# Side-chain swaps in a nanobody designed against DmsD

A helix-borne tryptophan, with several leucines nearby, marks the site addressed here on DmsD, a Tat proofreading chaperone from Enterobacterales. All structures and effects of sequence changes are computed predictions, not measurements.

Target sequence: MGIFNADKLALVKYSGRILGSLFLNPPSSGGNREIISFIASHNWICDWPERNKHIDRYASHLTSSLEYQGETRDTAYTRLFMGPGKLTIPPWGSVWLDKDCVNFGHSTCELRNWMDVKGIAYPRKDAEPEDHLGLLLLLGSWLADQDDETGLSELMSIHLLPWAFHYLHSLTLYADHPFYSSLSALTNETLRLWQKENPVPVRSRKIYFSIREGR

Starting nanobody: QVQLQESGGGLVQAGSSLRLACAATGSTFGLLDMGWYRQAPGKQRGMVAIILFFGLLVYADSVKGRFTISRDNAKNTVYLQMNSLKPEDTATYYCHALKGNLSNMNAPDPDYWGQGTQVTVSS

In silico complex, binder last:
């Protein structure tokens, strides 16, 4: 009984920490340099709490991408996550969930209220919006570490899973960089395992953002 | 290894402010969660405020709106600004750091504690 619950929370804690950090910060950041060194090691994926053949393949692609000789990982990060201008595949939930396809929409306010109730604050100065994919993965990791199954279920049902699969699918197809294509594919499959091990009713939402509109 | 050194405690009157500092050596702030816990006489050690390595802040209900945690990456130092101090804030305050484990999930994340600094708030 408790062993099965501990295993499912360990998946969220471990994978959310690694994947969330890689999305939230540039590859050259101190924490991400440490993670990338770990990813470069042979068999790093053996520490992944739950695996399938898709996880193994995407992890192998991610490690292999470290040898890519084209656009650097930091340049790709800037293009995919920072700008300048509008991003092709925006990493913020409100862009996908809210009618105007902009940051700080209604879904952002819902997330902020939920965080306030849980005693979580996020200083806005020099910070990403709270619904950034990387930050939500890291928050999931922290909730799992705290044994907060209710909080994790709420995060997954309301704030993360209604848009994350659409975002990650688009990023896999359109990142135009093997590191980020592999990272997004690995993350997408890992979130399916999160969902499998932590079944929640995912809130149904209309997706307003489309790559073909290019906004 | 991470080593933690607290400073800034003392004796103050109710309503006063204090600023605690915790300097970390031997690690970066990369995957390091840092925070403050406190232990009053006859009580168990409890969380006061945490700053997660990715910038989220978590506060105990009893200190919300009065205490602010912050981090200076250049100095590898975490601060706790304590305003509107009350006698019930009297405790030994401990700095805590948790280094996120990247390998074997069955091993506990390494954590580190400072020696503690006394805060006494007189009425």
């Amino acid at each position: 009984m408790g062993i099965f619950n501990a295993d499912k929370l360990a998946l969220v804690k471990y994978s959310g920490r690694i994947l969330g950090s890689l999305f939230l910060n540039p590859p050259s950041s101190g924490g991400n340099r440490e993670i990338i060194s770990f990813i470069a090691s042979h068999n790093w994926i053996c520490d992944w709490p739950e695996r399938n053949k898709h996880i193994d393949r995407y992890a192998s692609h991610l490690t292999s991408s470290l040898e890519y000789q084209g656009e650097t990982r930091d340049t790709a990060y800037t293009r995919l996550f920072m700008g300048p201008g509008k991003l092709t595949i925006p990493p913020w939930g409100s862009v996908w969930l809210d009618k105007d396809c902009v940051n700080f929409g209604h879904s952002t306010c819902e997330l902020r209220n939920w965080m306030d109730v849980k005693g979580i604050a996020y200083p806005r100065k020099d910070a990403e919006p709270e619904d950034h994919l990387g930050l939500l993965l890291l928050l999931g990791s922290w909730l799992a570490d705290q044994d907060d199954e209710t909080g994790l279920s709420e995060l997954m049902s309301i704030h993360l899973l209604p848009w994350a699969f659409h975002y990650l699918h688009s990023l896999t197809l359109y990142a135009d960089h093997p590191f980020y294509s592999s990272l997004s594919a690995l993350t997408n499959e890992t979130l399916r395992l999160w969902q499998k091990e932590n079944p929640v009713p995912v809130r149904s939402r209309k997706i307003y953002f489309s790559i073909r509109e290019g906004r | 290894q991470v080593q933690l050194q607290e400073s800034g405690g003392g004796l103050v009157q109710a309503g006063s402010s204090l600023r605690l500092a915790c300097a970390a050596t031997g690690s970066t702030f990369g995957l390091l969660d840092m925070g403050w816990y406190r232990q009053a006489p006859g009580k168990q050690r409890g969380m006061v405020a945490i700053i997660l390595f990715f910038g989220l802040l978590v506060y105990a209900d009893s200190v919300k709106g009065r205490f602010t945690i912050s981090r200076d990456n250049a100095k590898n130092t975490v601060y706790l600004q304590m305003n509107s101090l009350k006698p019930e804030d009297t405790a030994t305050y401990y700095c805590h750091a948790l280094k996120g484990n990247l390998s074997n999930m069955n091993a506990p994340d390494p954590d580190y504690w400072g020696q503690g600094t006394q805060v006494t708030v007189s009425s």

Numbering is sequential along each chain and follows no antibody scheme. Initially, the binder's CDR2 covers that tryptophan, target Trp142, along with Leu135, Leu138 and Leu139, and pairs its backbone with the target loop around Ala121. CDR3 lies across target Tyr14 and Phe38 and forms salt bridges to Lys13, Arg17 and Glu34. Each round modifies the incumbent, the best design so far.

## Round 1: G30E+F54S

For G30E+F54S, predicted binding is on a par with the starting design, which remains the incumbent. Binder Ser54 keeps the phenylalanine's contact with target Leu138 but loses Leu135, while binder Glu30 finds no steady partner. The aromatic ring at position 54 appears dispensable.

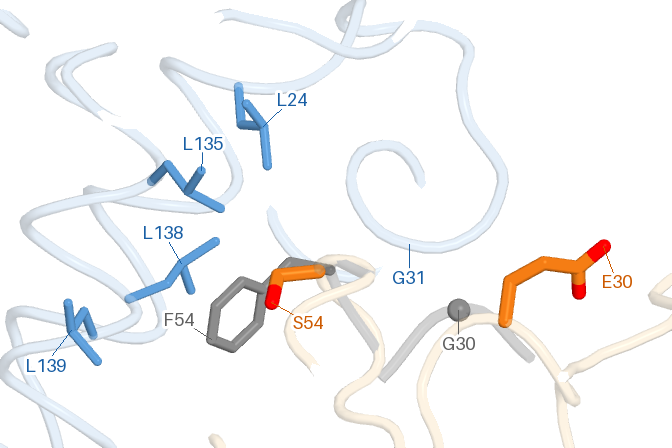
F54S and G30E with target Gly31, Leu135 and Leu138, showing old side chains in gray, new ones in orange and target residues in blue. Only one of the repeated predictions is pictured each time, with dashes for its possible hydrogen bonds; the text goes by what most predictions agree on, which may be fewer bonds.

## Round 2: G55D+G100Y+L102T

With G55D+G100Y+L102T, the nanobody is expected to bind much as before, so the incumbent stays. Binder Tyr100 rests against target Arg17, binder Thr102 trades target Glu34 and Phe38 for Ile18, and binder Asp55 remains peripheral. Salt bridges to target Lys13 and Glu34 disappear, perhaps offsetting the new packing.

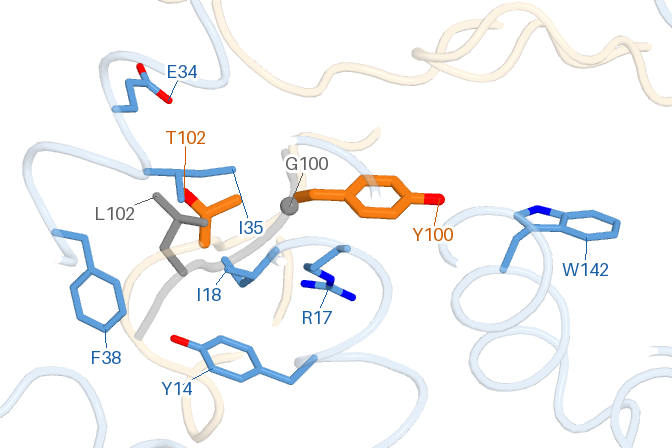
L102T and G100Y with target Arg17, Ile18, Glu34 and Phe38.

## Round 3: L52V

In the model, L52V renders the binder less sticky toward the target, and it is dropped. Both side chains meet target Trp142, but the shorter, β-branched valine probably fits the indole less well. Binder Leu56 also shifts from target Tyr122 to Trp142.

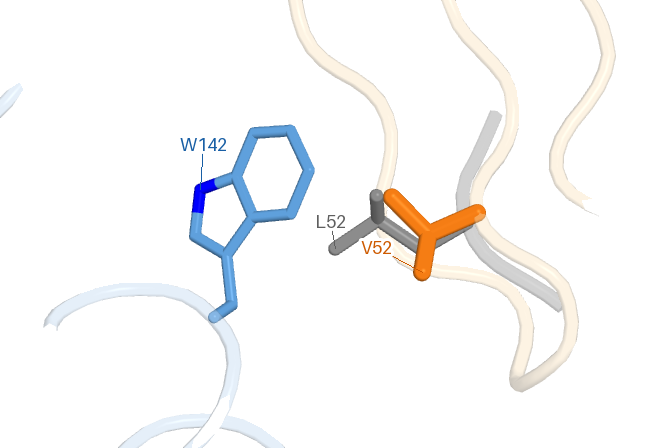
L52V beside target Trp142.

## Round 4: G30T+L52V+N101D

G30T+L52V+N101D makes predicted binding much weaker and is discarded. The binder cannot be placed reliably, so the fate of the hydrogen bond from its Asn101 backbone to target Arg17 is unknown. The loss exceeds that of L52V alone, suggesting that at least one other swap contributes.

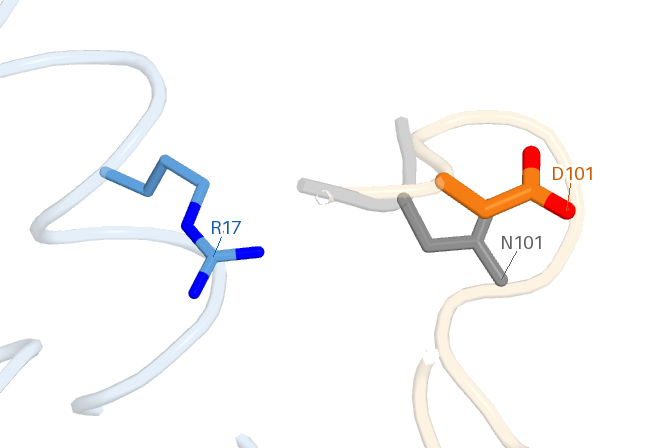
N101D with target Arg17.

## Round 5: F54I+L56F+L102Y

Modelled binding of F54I+L56F+L102Y shows a large loss, and the incumbent stands. Binder Ile54 and Phe56 keep their predecessors' partners and add target Leu24 and Met115, respectively. Binder Tyr102 leaves target Glu34 and Phe38 for Arg17 and Ile18, losing the backbone hydrogen bond to Tyr14. These contacts do not readily explain so large a drop.

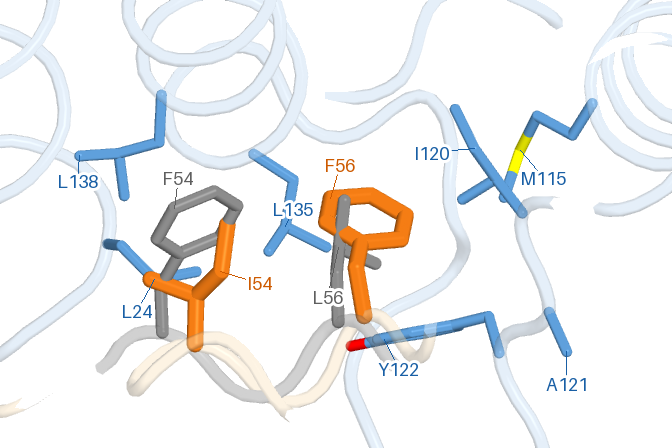
L56F and F54I among target Leu24, Met115, Leu135 and Leu138.

## Round 6: L57T+G100F+S103R

With L57T+G100F+S103R, the nanobody is predicted to bind more avidly and becomes the incumbent. Where glycine only grazes the target, binder Phe100 lies against target Tyr14, Arg17 and Ile18. Binder Arg103 reaches farther than serine, covering target Phe38 and hydrogen-bonding to Ser41. Binder Thr57 gives up leucine's packing but retains backbone pairing with target Ala121. Fuller CDR3 coverage is a plausible cause, though no swap is isolated.

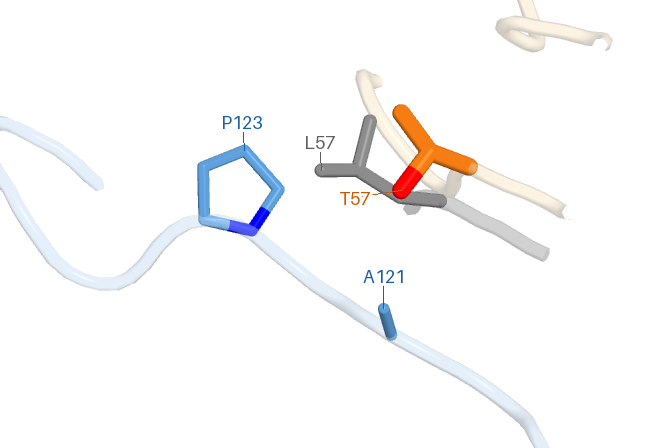
L57T beside target Ala121 and Pro123.

## Round 7: F54H+G55S

F54H+G55S leaves the modelled binder about as sticky as before and is not retained. Binder His54 loses target Leu135, keeps Leu138, gains Leu24 and hydrogen-bonds to Ser21 and Asn25. Binder Ser55, like glycine, only skims the surface. Polar partners at the rim of the leucine patch may compensate for lost nonpolar contact.

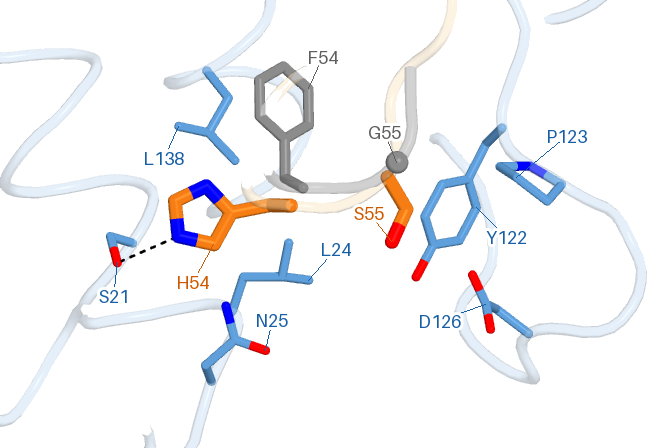
F54H and G55S with target Ser21, Asn25, Pro123 and Leu138.

## Round 8: R103T

R103T weakens computed binding, so arginine stays. Binder Thr103 still touches target Phe38 but lacks the hydrogen bond to Ser41. The position seems to reward a long side chain that can cross the ring and deliver a polar tip beyond it.

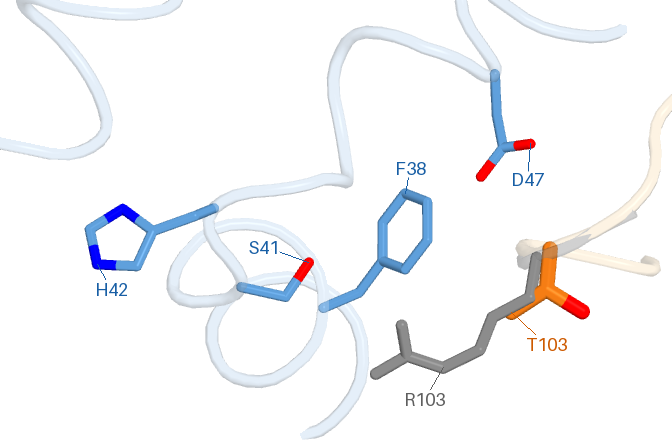
R103T with target Phe38, Ser41 and Asp47.

## Round 9: N106R

For N106R, the result is a predicted gain in binding, and the swap joins the incumbent. Neither side chain holds a steady target contact here, so there is no direct explanation. The effect may be indirect, since CDR3 resettles: binder Phe100 exchanges target Ile18 for Lys13 and Asp145, and binder Met105 gains target Asp47.

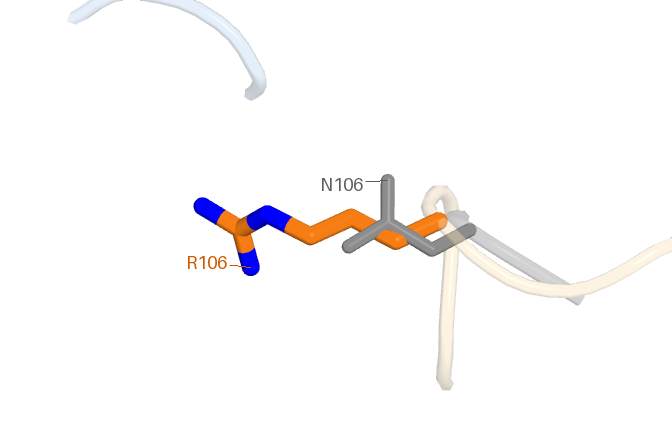
N106R, with no target residue close enough to be drawn.

## Round 10: L31Y+D33N+G55F

With L31Y+D33N+G55F, the nanobody is expected to bind far less avidly, and the swaps are dropped. Neutralizing binder Asp33 removes its salt bridge to target Arg17. Binder Tyr31 hydrogen-bonds to target Ser21 but leaves Glu34, binder Thr28 loses its contacts, and binder Phe55 hardly engages. Disruption of CDR1 may outweigh the salt bridges gained by CDR3.

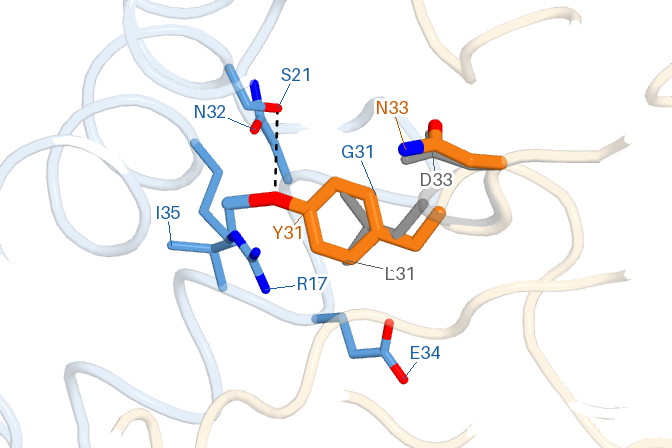
L31Y and D33N with target Arg17, Ser21 and Glu34.

## Round 11: A107I

In the prediction, A107I renders the binder less sticky, so alanine is kept. Binder Ala107 brushes target Tyr14, whereas isoleucine has no lasting contact. Contacts elsewhere are both gained and lost, leaving the cause unclear, although a branched side chain could alter the shape of CDR3.

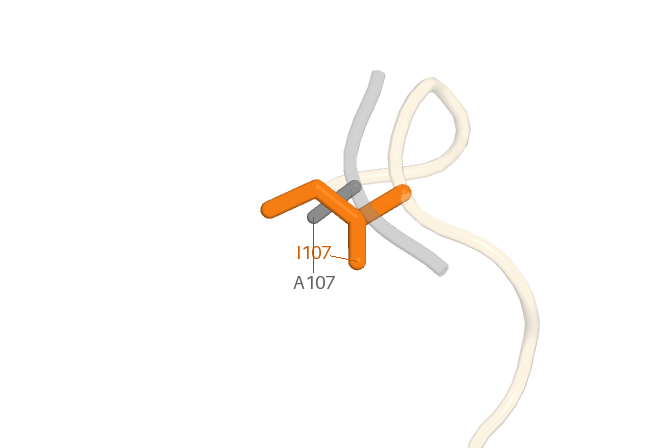
A107I, with no target residue near enough to show.

## Round 12: L56V+K99A+L102W

L56V+K99A+L102W makes modelled binding weaker and is set aside. Binder Ala99 cannot keep lysine's salt bridge to target Glu34, and binder Val56 exchanges target Ile120 and Trp142 for Tyr122 and Leu139. Binder Trp102 spreads beyond target Ile18 onto Glu34, Ile35 and Phe38, but this broader coverage does not rescue the combination.

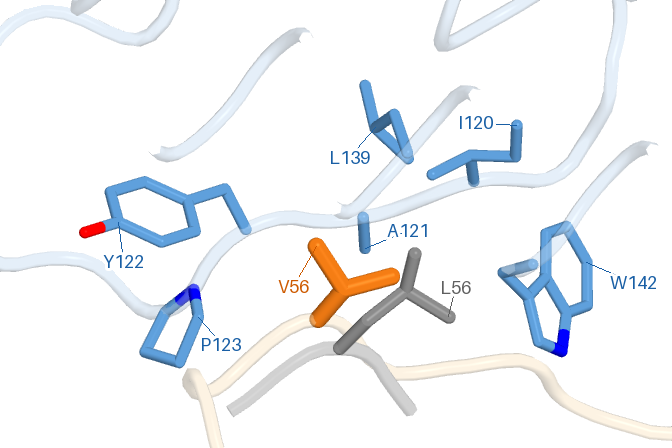
L56V among target Ile120, Tyr122, Leu139 and Trp142.

## Round 13: T28N+F54D

Computed binding of T28N+F54D falls below that of the incumbent, which stays. Binder Asn28 preserves the hydrogen bond to target Glu34, although binder Lys99 loses its salt bridge there. Binder Asp54 still meets target Leu138, and stripping water from a carboxylate beside leucine is a plausible cost.

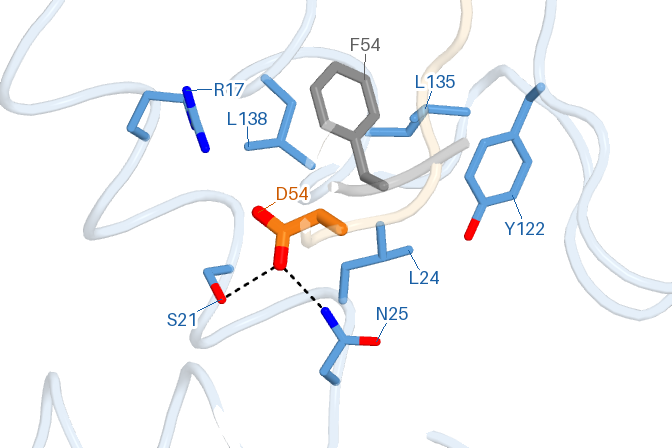
F54D with target Ser21, Leu24, Leu135 and Leu138.

## Round 14: F54S+M105P

With F54S+M105P, the nanobody is predicted to bind more avidly, and both swaps are carried forward. Binder Pro105 keeps methionine's contacts with target Tyr14, Asp47 and Pro49, losing Trp48. Binder Ser54 stays on target Leu138, while binder Leu56 gains target Tyr122, Leu135 and Leu139. Proline may stiffen CDR3 in a suitable shape, and serine may give its neighbor room, but their contributions are not separated.

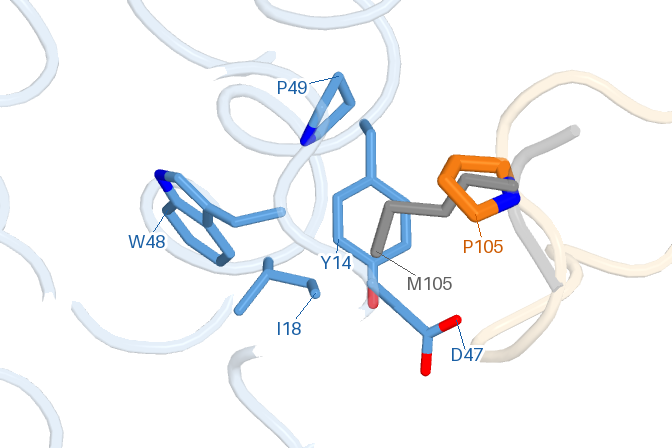
M105P with target Tyr14, Asp47, Trp48 and Pro49.

## Round 15: G30L+R103Y

G30L+R103Y renders the modelled binder less sticky and is not kept. In the incumbent, binder Arg103 now forms a salt bridge with target Asp47; tyrosine preserves only the contact with target Phe38. Binder Leu30 has no stable partner. As with R103T, the loss of arginine's charged tip is a likely explanation.

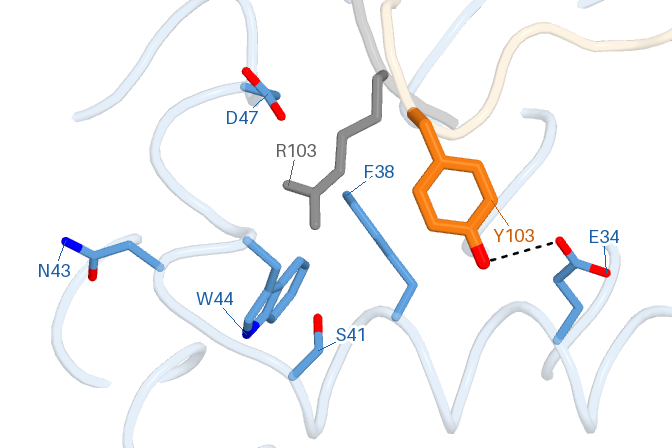
R103Y with target Phe38, Ser41 and Asp47.

## Round 16: L56S+T57S

L56S+T57S makes little difference to predicted binding, and the incumbent is unchanged. Binder Ser56 gives up close packing with target Ile120, Tyr122, Leu135 and Leu139, while binder Ser57 maintains backbone pairing with target Ala121. The lost contacts would suggest a penalty, so this stretch may depend more on its backbone than on its side chains.

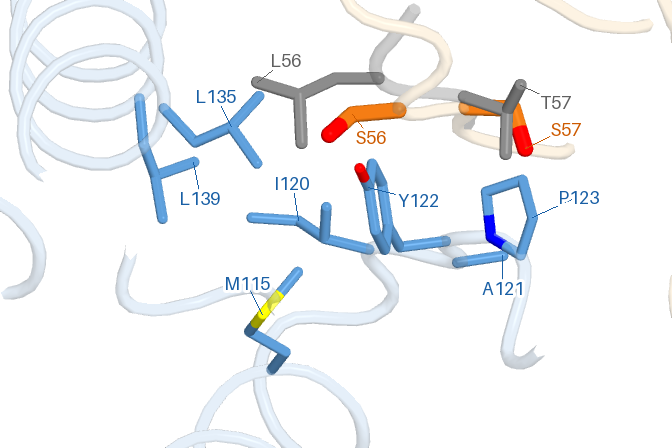
L56S and T57S with target Ile120, Ala121, Tyr122 and Leu139.

## Round 17: P105L

For P105L, the computed result is a loss of binding, and proline stays. Binder Leu105 touches target Tyr14 and Asp47 but not Pro49. Binder Arg103 and Asn104 also lose their bonds to target Asp47, and binder Arg106 no longer rests on target Pro49. This supports the idea that proline organizes its neighbors.

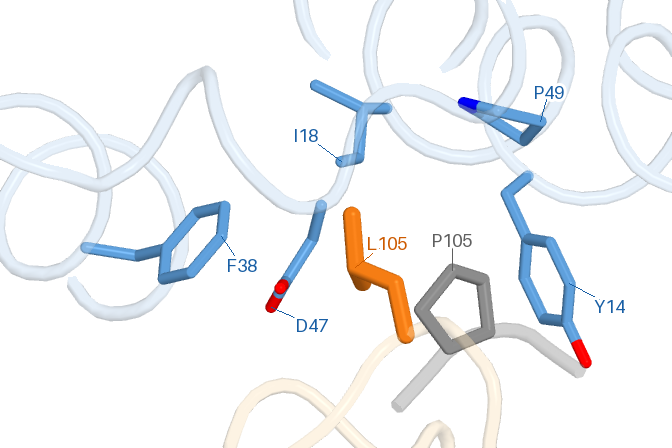
P105L with target Tyr14, Asp47 and Pro49.

## Round 18: S54Y+L56R+P105M

With S54Y+L56R+P105M, the nanobody is expected to bind much less avidly, and the incumbent stands. Binder Tyr54 adds target Leu24 and Leu135, but binder Arg56 brings a charge against nonpolar target Ile120 and Leu139. With methionine replacing proline, the CDR3 bonds to target Asp47 again vanish. Both the charge and a looser loop may contribute.

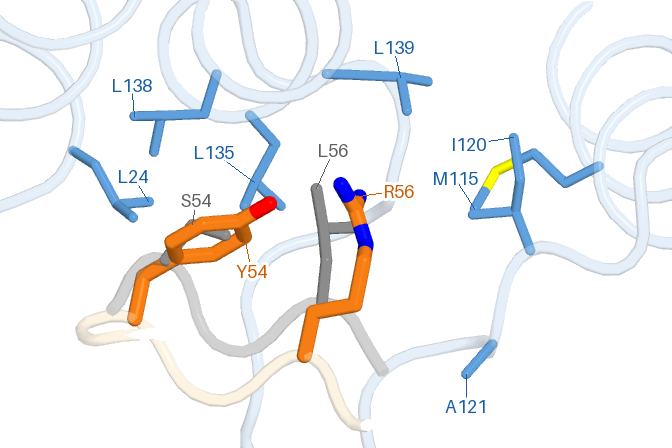
L56R and S54Y among target Leu24, Ile120, Leu135 and Leu139.

## The design carrying F54S+L57T+G100F+S103R+M105P+N106R

The best design combines the swaps of rounds 6, 9 and 14. Its interface is modelled with confidence, and its predicted binding far exceeds that of the starting nanobody.

Final sequence: QVQLQESGGGLVQAGSSLRLACAATGSTFGLLDMGWYRQAPGKQRGMVAIILFSGLTVYADSVKGRFTISRDNAKNTVYLQMNSLKPEDTATYYCHALKFNLRNPRAPDPDYWGQGTQVTVSS

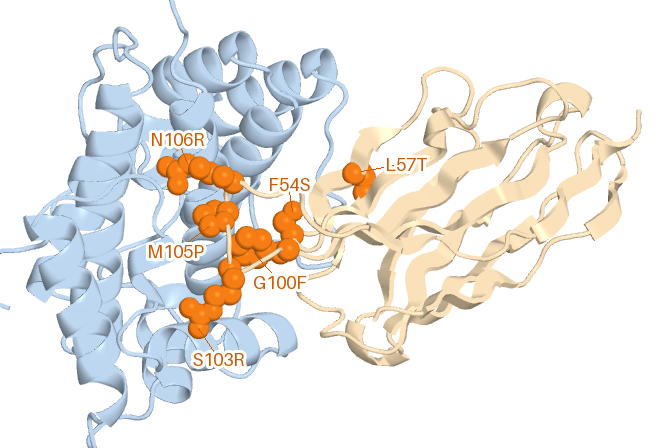
The whole final complex, with the target pale blue, the binder pale orange and side chains that differ from the start as orange spheres.

The predictions favor a CDR3 that combines packing, complementary charge and a constrained shape. Single swaps support binder Arg103, which spans target Phe38 and Asp47; binder Pro105, against target Tyr14 and Pro49; and binder Arg106, which in the final model pairs with target Asp7. They also favor alanine over isoleucine at binder position 107. Binder Phe100 suits the surface around target Arg17, although its evidence comes from a combination.

In CDR2, the models prefer binder Leu52 to valine against target Trp142 and retain backbone pairing with target Ala121. Binder positions 54 to 57 each accept serine in some combination, so covering the leucine patch more fully seems unnecessary. In CDR1, the favored design keeps binder Thr28 and Leu31 against target Glu34.

The predictions argue most directly against shortening binder Leu52, replacing Arg103 or Pro105, and enlarging Ala107. Less certainly, because the swaps occur in groups, they disfavor charge at binder positions 54 and 56, large aromatics at 31, 56 and 102, and loss of the charges at 33 and 99.